The starting design is a nanobody that sits against a cold shock domain (CSD)-containing protein, with all three CDR loops in contact.

Target sequence: MATVKGTVKWFNSRKGFGFINSEEGTDIFVHYTALSGRDDEYKTLNENDKVEFEIVEGQKGPQASNVVVTEKAPPNPYNSGGKRDFRF

Starting nanobody: QVQLVESGGGLVQAGGSLRLSCAASGRGFFIVEDGWFRQAPGKEREFVAVVTYGGRFIDYAHSVKGRFTISRDNAKNTVYLQMNSLKPEDTAVYYCAVEVVTNRGEYYAYWGQGTQVTVSS

Predicted complex (target, then binder):
């Protein structure tokens, strides 16, 4: 299986899924269970993380497998604490 | 298109147990969250329980906490509702609902046709 590079487009940490934009420009579904690491870890991804992964085809459509973060994105300074309105 | 089939309903005496199942089928979607809802005659449909696809988040209506357990079998695309210590007020049609996402990132919700649970005193 060929390893694919991509950048995390977005990831919903609570629901445990998101999408990776592959280097070929297609969006690939990723569930947290596809992330490498220990089963007892709270596995997550952040927008703009660089990743390597494999694509598995199925009835659901293509999805990422064996996902490894190769470069973490900088922390997002706009995280809300419930008292700030982040406008751009 | 998603199709949902509920099963496991029926008639049971108070204090008894039932296990509801909801199997999802179809192509081109990923289930991200499942829930159970119920509707008694003459009442509005109410939330019962919810679980995210990996089990990361689970919640229950206050009226069923400690008696009902929601779970998933991801390989079978099936969500379950284990109902213990049943009471007559649990009598209702139970509906499963799923939230799905497509490979284009679009969200949709689908509902089953419902399964009757009747708890006799």

Residues are numbered sequentially along each chain, without an antibody numbering scheme. CDR1 lies along the target's Q59–Q63 stretch, CDR2 reaches its S13–K15 loop and the region around H31 and Y32, and CDR3 covers its aromatic strand residues W10, F17 and F19. Every structure and every effect on binding here comes from computation, not experiment.

Each trial mutates the parent sequence, meaning the best design so far, and is compared with it. Mutated residues always belong to the nanobody.

## Trial 1: R27->H/F29->D

In CDR1, R27 rests against the target's Q59, and the nanobody's F29 forms a backbone hydrogen bond with the target's K60. The variant's predicted grip is looser than before.

Both new residues only graze their partners, and hydrogen bonds from the nanobody's G28 to the target's Q59 and from its Y53 to the target's K60 disappear. CDR1 seems to have loosened, though either mutation could be responsible.

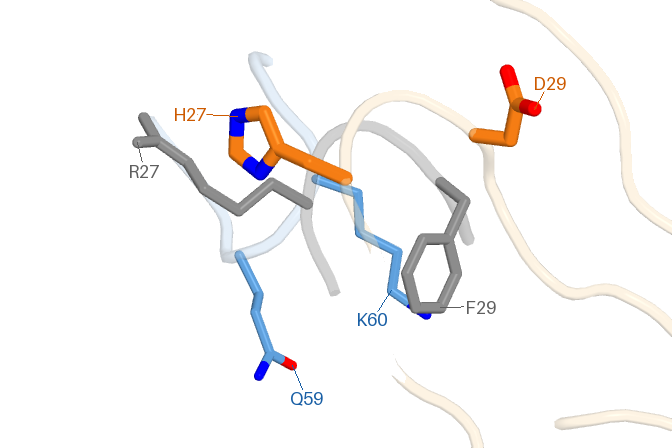
R27->H/F29->D near the target's Q59 and K60, with old side chains in gray, new ones in orange and target residues in blue. The close-ups each come from a single predicted structure, whose polar contacts are dashed; some don't hold up in repeat predictions, and the text doesn't count them.

## Trial 2: G54->A/Y107->N

The backbone of G54 in CDR2 hydrogen-bonds to the target's Y32, while Y107 in CDR3 lies against its W10 and F17. The predicted binding outlook is likely negative.

The variant has no reliable pose from which to read contacts. Asparagine gives up an aromatic ring, and alanine may strain a turn that suits glycine.

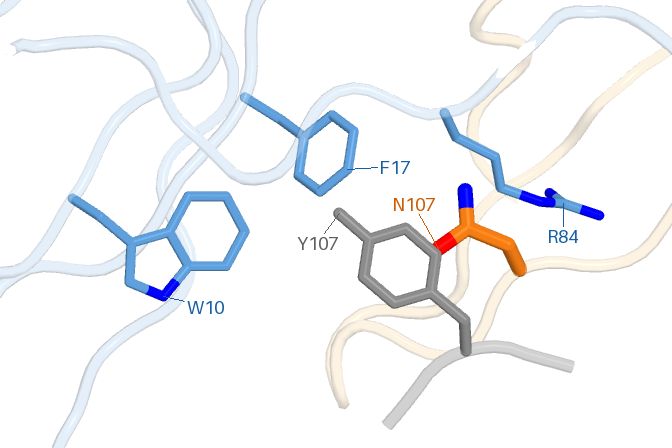
Y107->N with the target's W10, F17 and R84.

## Trial 3: Y53->F/G54->A

Y53 leans on the target's H31 and hydrogen-bonds to its K60, next to G54 and its bond to the target's Y32. In the model, this CDR2 pair strongly disfavors binding.

Again the placement is uncertain. G54->A is common to this trial and the last, which casts suspicion on it without isolating it.

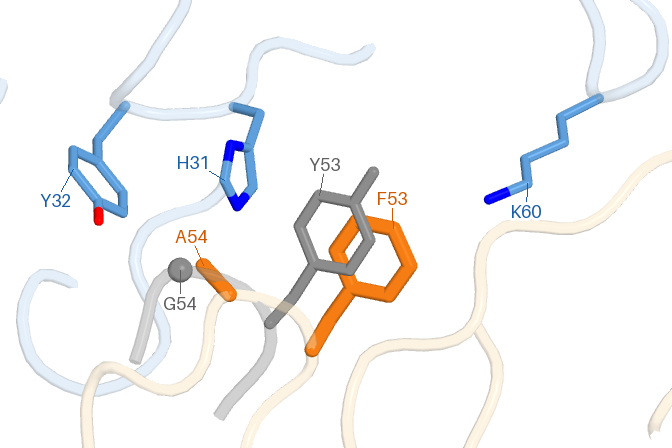
Y53->F/G54->A with the target's H31, Y32 and K60.

## Trial 4: F29->E/E99->W

The nanobody's F29 meets the target's K60 through its backbone, and E99 in CDR3 forms a salt bridge with the target's K15. The computed call is that binding is down.

No dependable complex emerges. Tryptophan cannot balance a lysine's charge, a plausible cost, but the CDR1 mutation may contribute too.

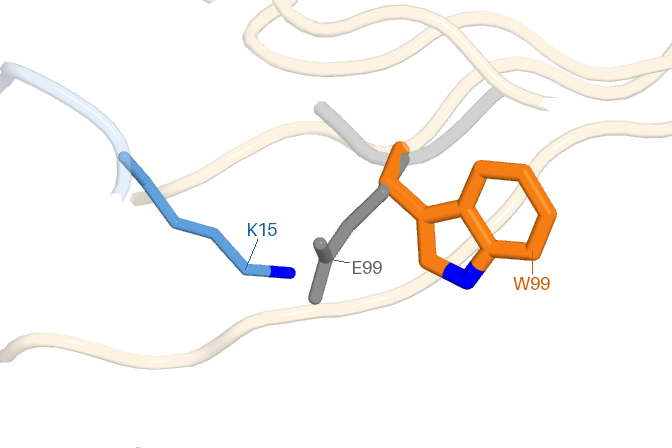
E99->W with the target's K15.

## Trial 5: E33->I/G105->Y

E33 in CDR1 also forms a salt bridge with the target's K15, while G105 in CDR3 just brushes its F19. Against the parent sequence, the pair sharply lowers predicted affinity.

The pose is unresolved. Isoleucine removes an acid from beside K15, and tyrosine adds bulk where there was no side chain, so either could be the cause.

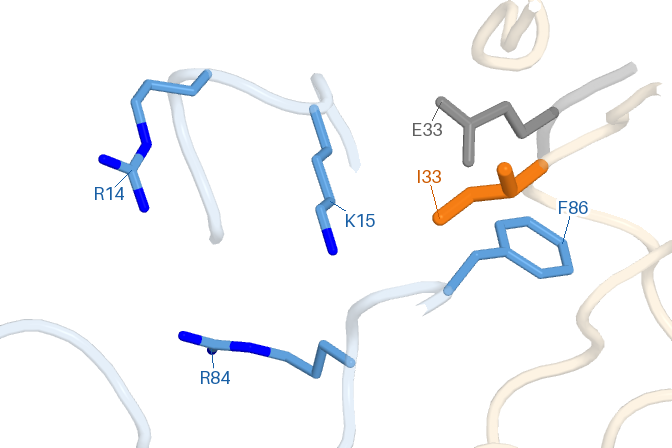
E33->I with the target's R14, K15, R84 and F86.

## Trial 6: F57->L/N103->D

F57 in CDR2 rests on the target's R14, and N103 in CDR3 lightly touches its F19, D27 and P62. The variant's modelled hold on the target is weaker than before.

The model cannot place it with confidence. One possibility is that the new aspartate repels the target's D27.

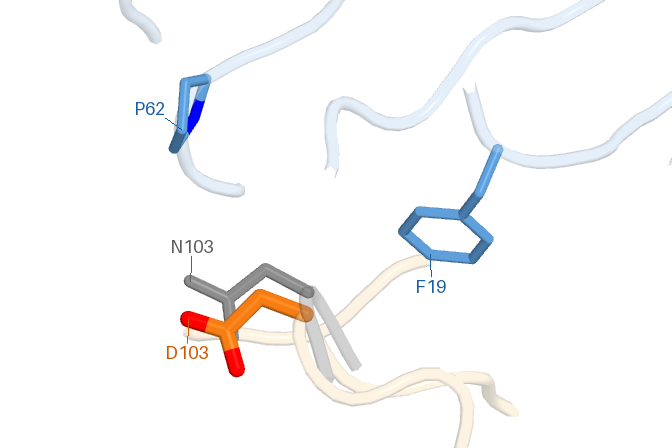
N103->D with the target's F19 and P62.

## Trial 7: R56->W

R56 in CDR2 hydrogen-bonds to the backbone of the target's S13 and K43 and lies against its Y32 and Y42. The predicted outlook for binding is strongly negative.

No trustworthy pose remains, but this time a single mutation is responsible. Arginine's long reach and multiple hydrogen-bond donors probably let it link these target loops in a way that rigid tryptophan cannot.

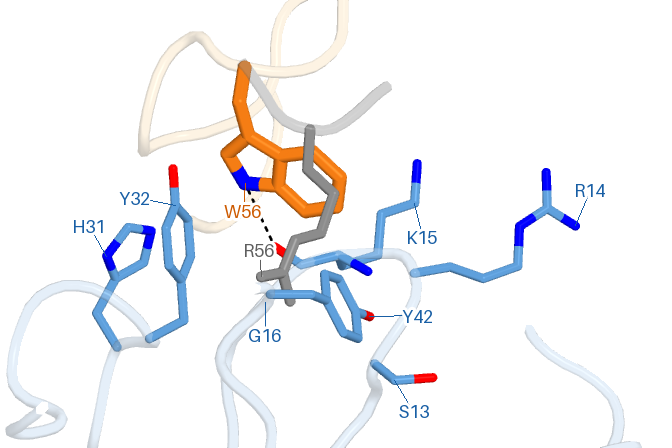
R56->W with the target's S13–G16, H31, Y32 and Y42.

## Trial 8: R56->W/Y107->Q

The same mutation at R56 is joined by one at Y107, the ring against the target's W10 and F17. Together they are predicted to weigh heavily against binding.

The complex is again uncertain. R56->W alone already causes a large drop, so this says little about glutamine at 107.

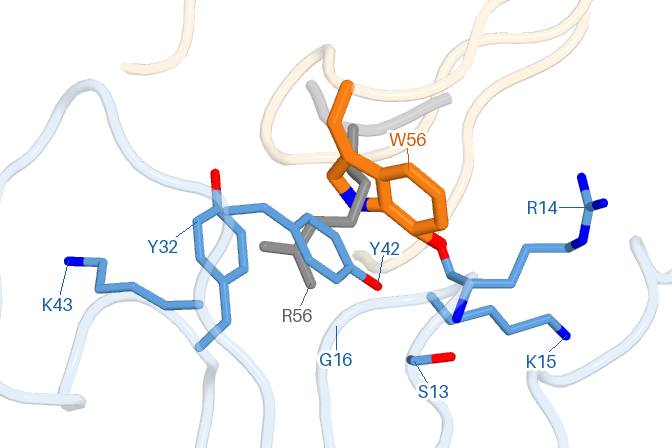
R56->W with the target's S13–G16, Y32, Y42 and K43.

## Trial 9: F30->W/Y107->R

F30 in CDR1 nestles against the target's F29, K60, G61 and Q63, while Y107 covers its W10 and F17. Here the prediction is that binding is up, and this becomes the parent sequence.

W30 keeps the old contacts, reaches the target's P62 and hydrogen-bonds to its Q63. R107 trades aromatic packing for a hydrogen bond to the backbone of the target's R84, at the price of sitting near the like charge of K15. The nanobody's F29 and Y53 lose their hydrogen bonds to the target's K60. A fuller fit by tryptophan is an appealing explanation, but neither mutation is tested alone.

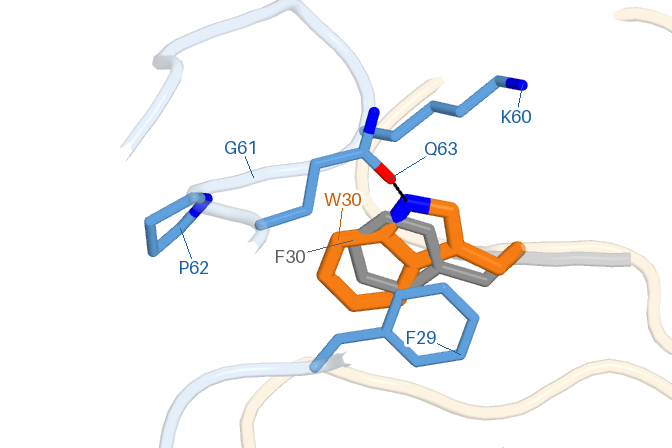
F30->W with the target's F29 and K60–Q63.

## Trial 10: N103->A

N103 now skims the target's F19, D27, K60, G61 and P62. Relative to the parent sequence, alanine raises predicted affinity, and it is carried forward.

A103 makes similarly faint contact. Elsewhere, the nanobody's E33 packs against the target's K15 but loses a salt bridge to its R14, and G28 loses its backbone bond to the target's Q59. These shifts do not explain the gain. Perhaps a small nonpolar group sits here more easily than an amide with no partner.

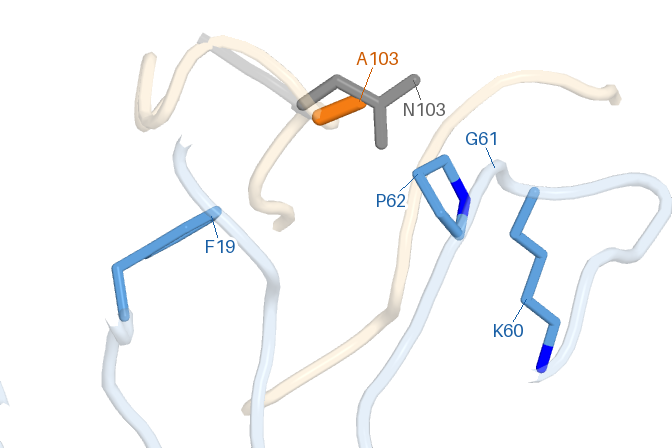
N103->A with the target's F19, K60, G61 and P62.

## Trial 11: Y53->F/F57->L

Y53 now lies against the target's H31 and bonds to it through the backbone, while F57 rests on the target's R14. The predicted grip is essentially no tighter or looser, and the parent sequence stays.

Both replacements preserve those contacts, suggesting that neither the hydroxyl at 53 nor the ring at 57 is essential. That points toward G54->A in trial 3 and N103->D in trial 6, although the parent has since changed.

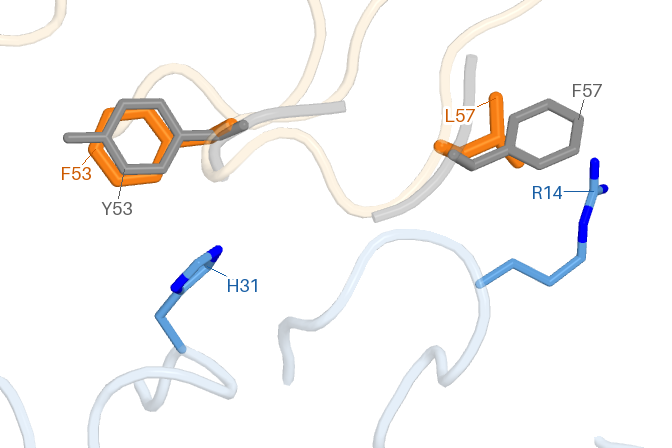
Y53->F/F57->L with the target's R14 and H31.

## Trial 12: W30->Y/E106->K

W30 spans the target's F29 and K60–Q63, while E106 in CDR3 has no lasting contact. The computed binding outlook is unfavorable.

Y30 hydrogen-bonds to the backbone of the target's P62 but no longer packs against P62 or Q63, and it loses the bond to Q63. K106 stays clear of the target. The smaller ring probably fills the site less well, though the charge reversal could also matter.

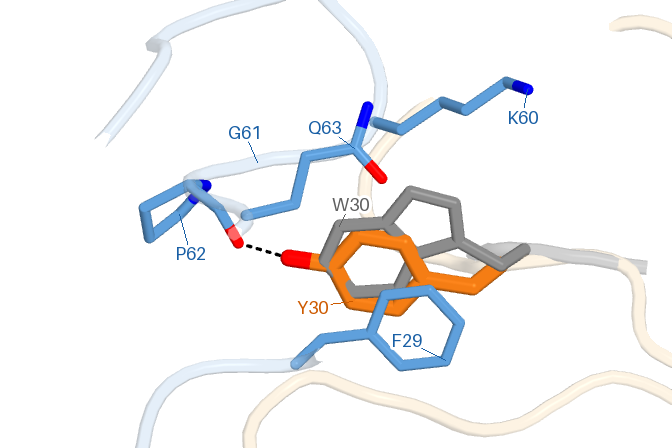
W30->Y with the target's F29 and K60–Q63.

## Trial 13: D34->S/Y53->L

D34 in CDR1 grazes the target's F88, and Y53 sits against its H31. This pair favors binding in the model and joins the parent sequence.

L53 retains both the packing and the backbone bond to H31, while S34 makes no steady contact. The nanobody's V32 gains the target's F29, though E33 and R107 lose packing against the target's K15 and F86, respectively. Removing an acid near F88 or trimming position 53 may let the loops settle, but the contacts give no clear answer.

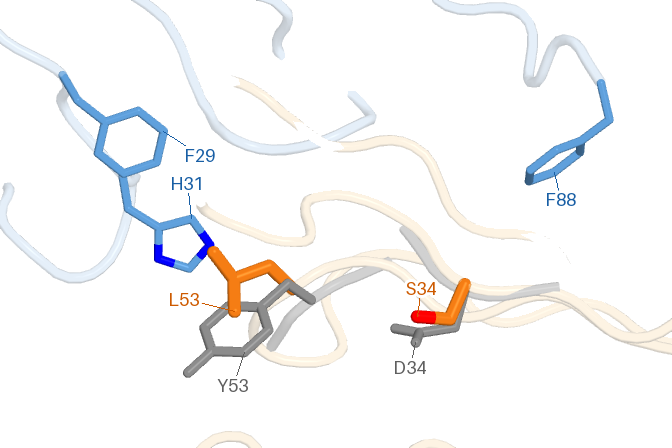
D34->S/Y53->L with the target's F29, H31 and F88.

## Trial 14: R27->Q/V32->F

R27 now only brushes the target's Q59, while V32 tucks against its F17 and F29. The predicted call is that binding is far down.

Q27 has no stable contact. F32 keeps the target's F17 but exchanges F29 for K15, and the nanobody's W30 loses its packing on the target's Q63. The ring may be too large for the valine's space, displacing CDR1.

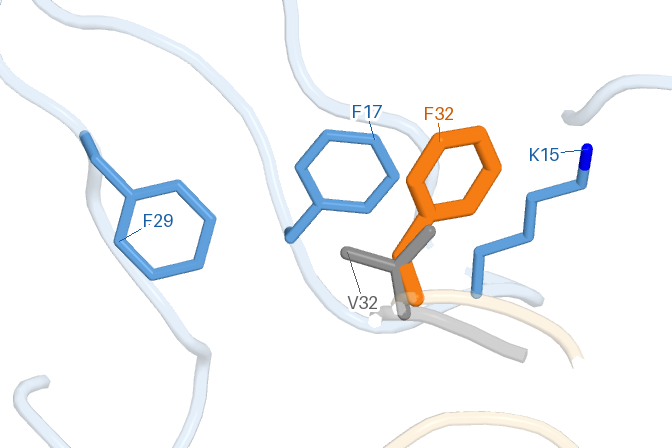
V32->F with the target's K15, F17 and F29.

## Trial 15: F29->E/G35->E

The nanobody's F29 and G35 lightly touch the target's K60 and F88, respectively. Compared with the parent sequence, the pair lowers expected affinity.

E29 stays peripheral, and E35 presses against F88. The nanobody's R56 gains hydrogen bonds to the target's S13 and Y42 but leaves its R14, and W30 no longer packs on the target's Q63. A carboxylate against a phenyl ring may be a poor match, though every variant with an acid at 29 has also fared worse.

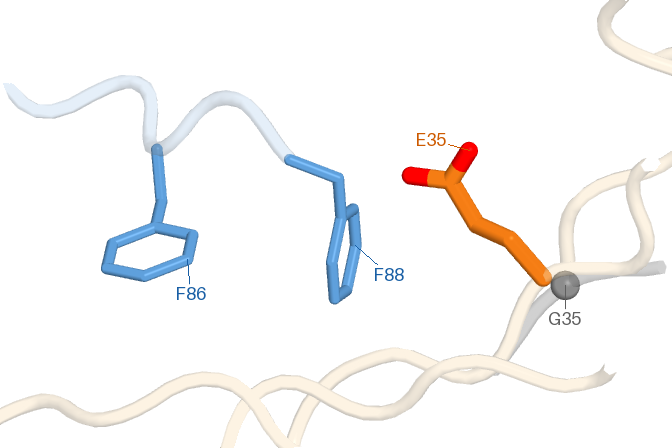
G35->E with the target's F86 and F88.

## Trial 16: T52->Q/A103->R

T52 in CDR2 rests on the target's K15, and A103 lies loosely near its F19, D27 and K60–P62. The variant is predicted to hold the target less tightly.

Q52 adds a hydrogen bond to the backbone of the target's R14, while R103 bonds to the backbone of its K60 and packs on G61. The nanobody's R56 loses its packing on R14. The new bonds may not repay the cost of confining long, flexible side chains beside basic residues.

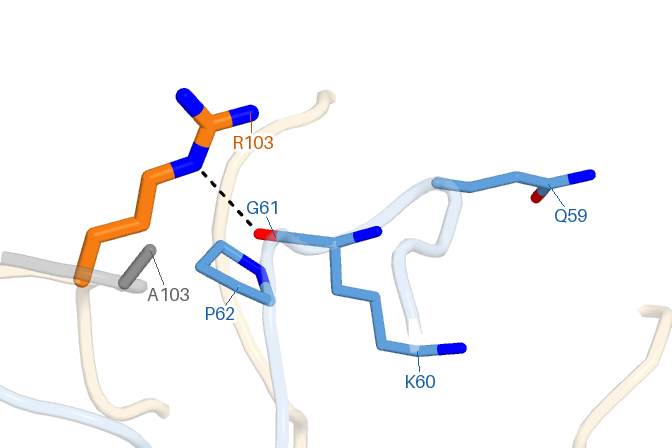
A103->R with the target's Q59–P62.

## Trial 17: G28->W/V98->A

G28 in CDR1 skims the target's Q59 and K60, and V98 in CDR3 skims its F88. The modelled outlook for binding is likely negative.

W28 packs against Q59 and A98 remains marginal, but the nanobody's W30 again loses its packing on the target's Q63. Bulk at 28 may shift CDR1, or the smaller residue at 98 may support CDR3 less well.

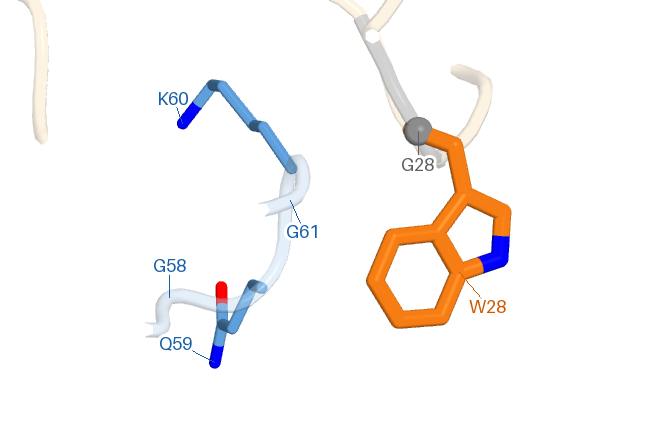
G28->W with the target's G58–G61.

## Trial 18: E99->M

E99 still forms its salt bridge with the target's K15. Methionine at this interface position is predicted to disfavor binding.

M99 packs against the target's F86 instead, and the nanobody's V101 loses contact with the target's F29. With only one mutation involved, the lost charge pair is the likeliest cause, consistent with trial 4.

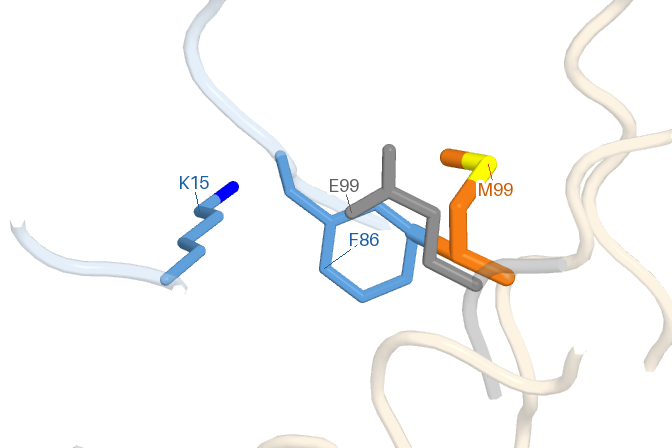
E99->M with the target's K15 and F86.

## What this target wants

The best design comes from trial 13. It carries F30->W/D34->S/Y53->L/N103->A/Y107->R, has a confidently modelled interface and is predicted to bind far better than the start.

Final nanobody: QVQLVESGGGLVQAGGSLRLSCAASGRGFWIVESGWFRQAPGKEREFVAVVTLGGRFIDYAHSVKGRFTISRDNAKNTVYLQMNSLKPEDTAVYYCAVEVVTARGERYAYWGQGTQVTVSS

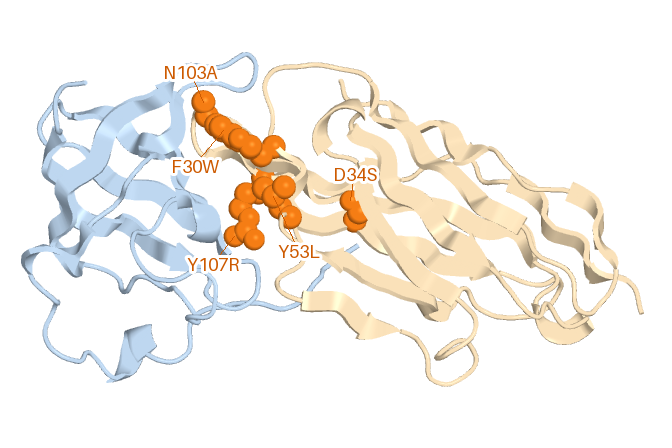
The whole final complex, with the target in pale blue, the nanobody in pale orange and side chains that differ from the start as orange spheres.

The predictions favor arginine at nanobody position 56, linking the target's S13 and K43 backbone while lying against its Y32 and Y42. They also favor acids facing the target's K15, with direct evidence for E99 and paired evidence for E33.

On the target's aromatic face, they favor tryptophan at nanobody position 30, spanning the target's F29 and K60–Q63, and compact valines at 32 and 101 against its F17 and F29. In the final model, the nanobody's R107 also packs on the target's W10, and its F37, A97 and W111 gather around the target's F88.

Small residues suit the nanobody's margins, notably alanine at 103 and, less certainly, glycine at 54 and serine at 34. Positions 53 and 57 accept either an aromatic ring or leucine.

The clearest things to avoid are tryptophan at 56 and loss of the acid at 99. Paired mutations also caution against bulk at 28, 32 and 105 and charge at 29, 35 and 103. Extra contacts elsewhere repeatedly fail to improve predicted binding when the packing around the nanobody's W30 or R56 slips.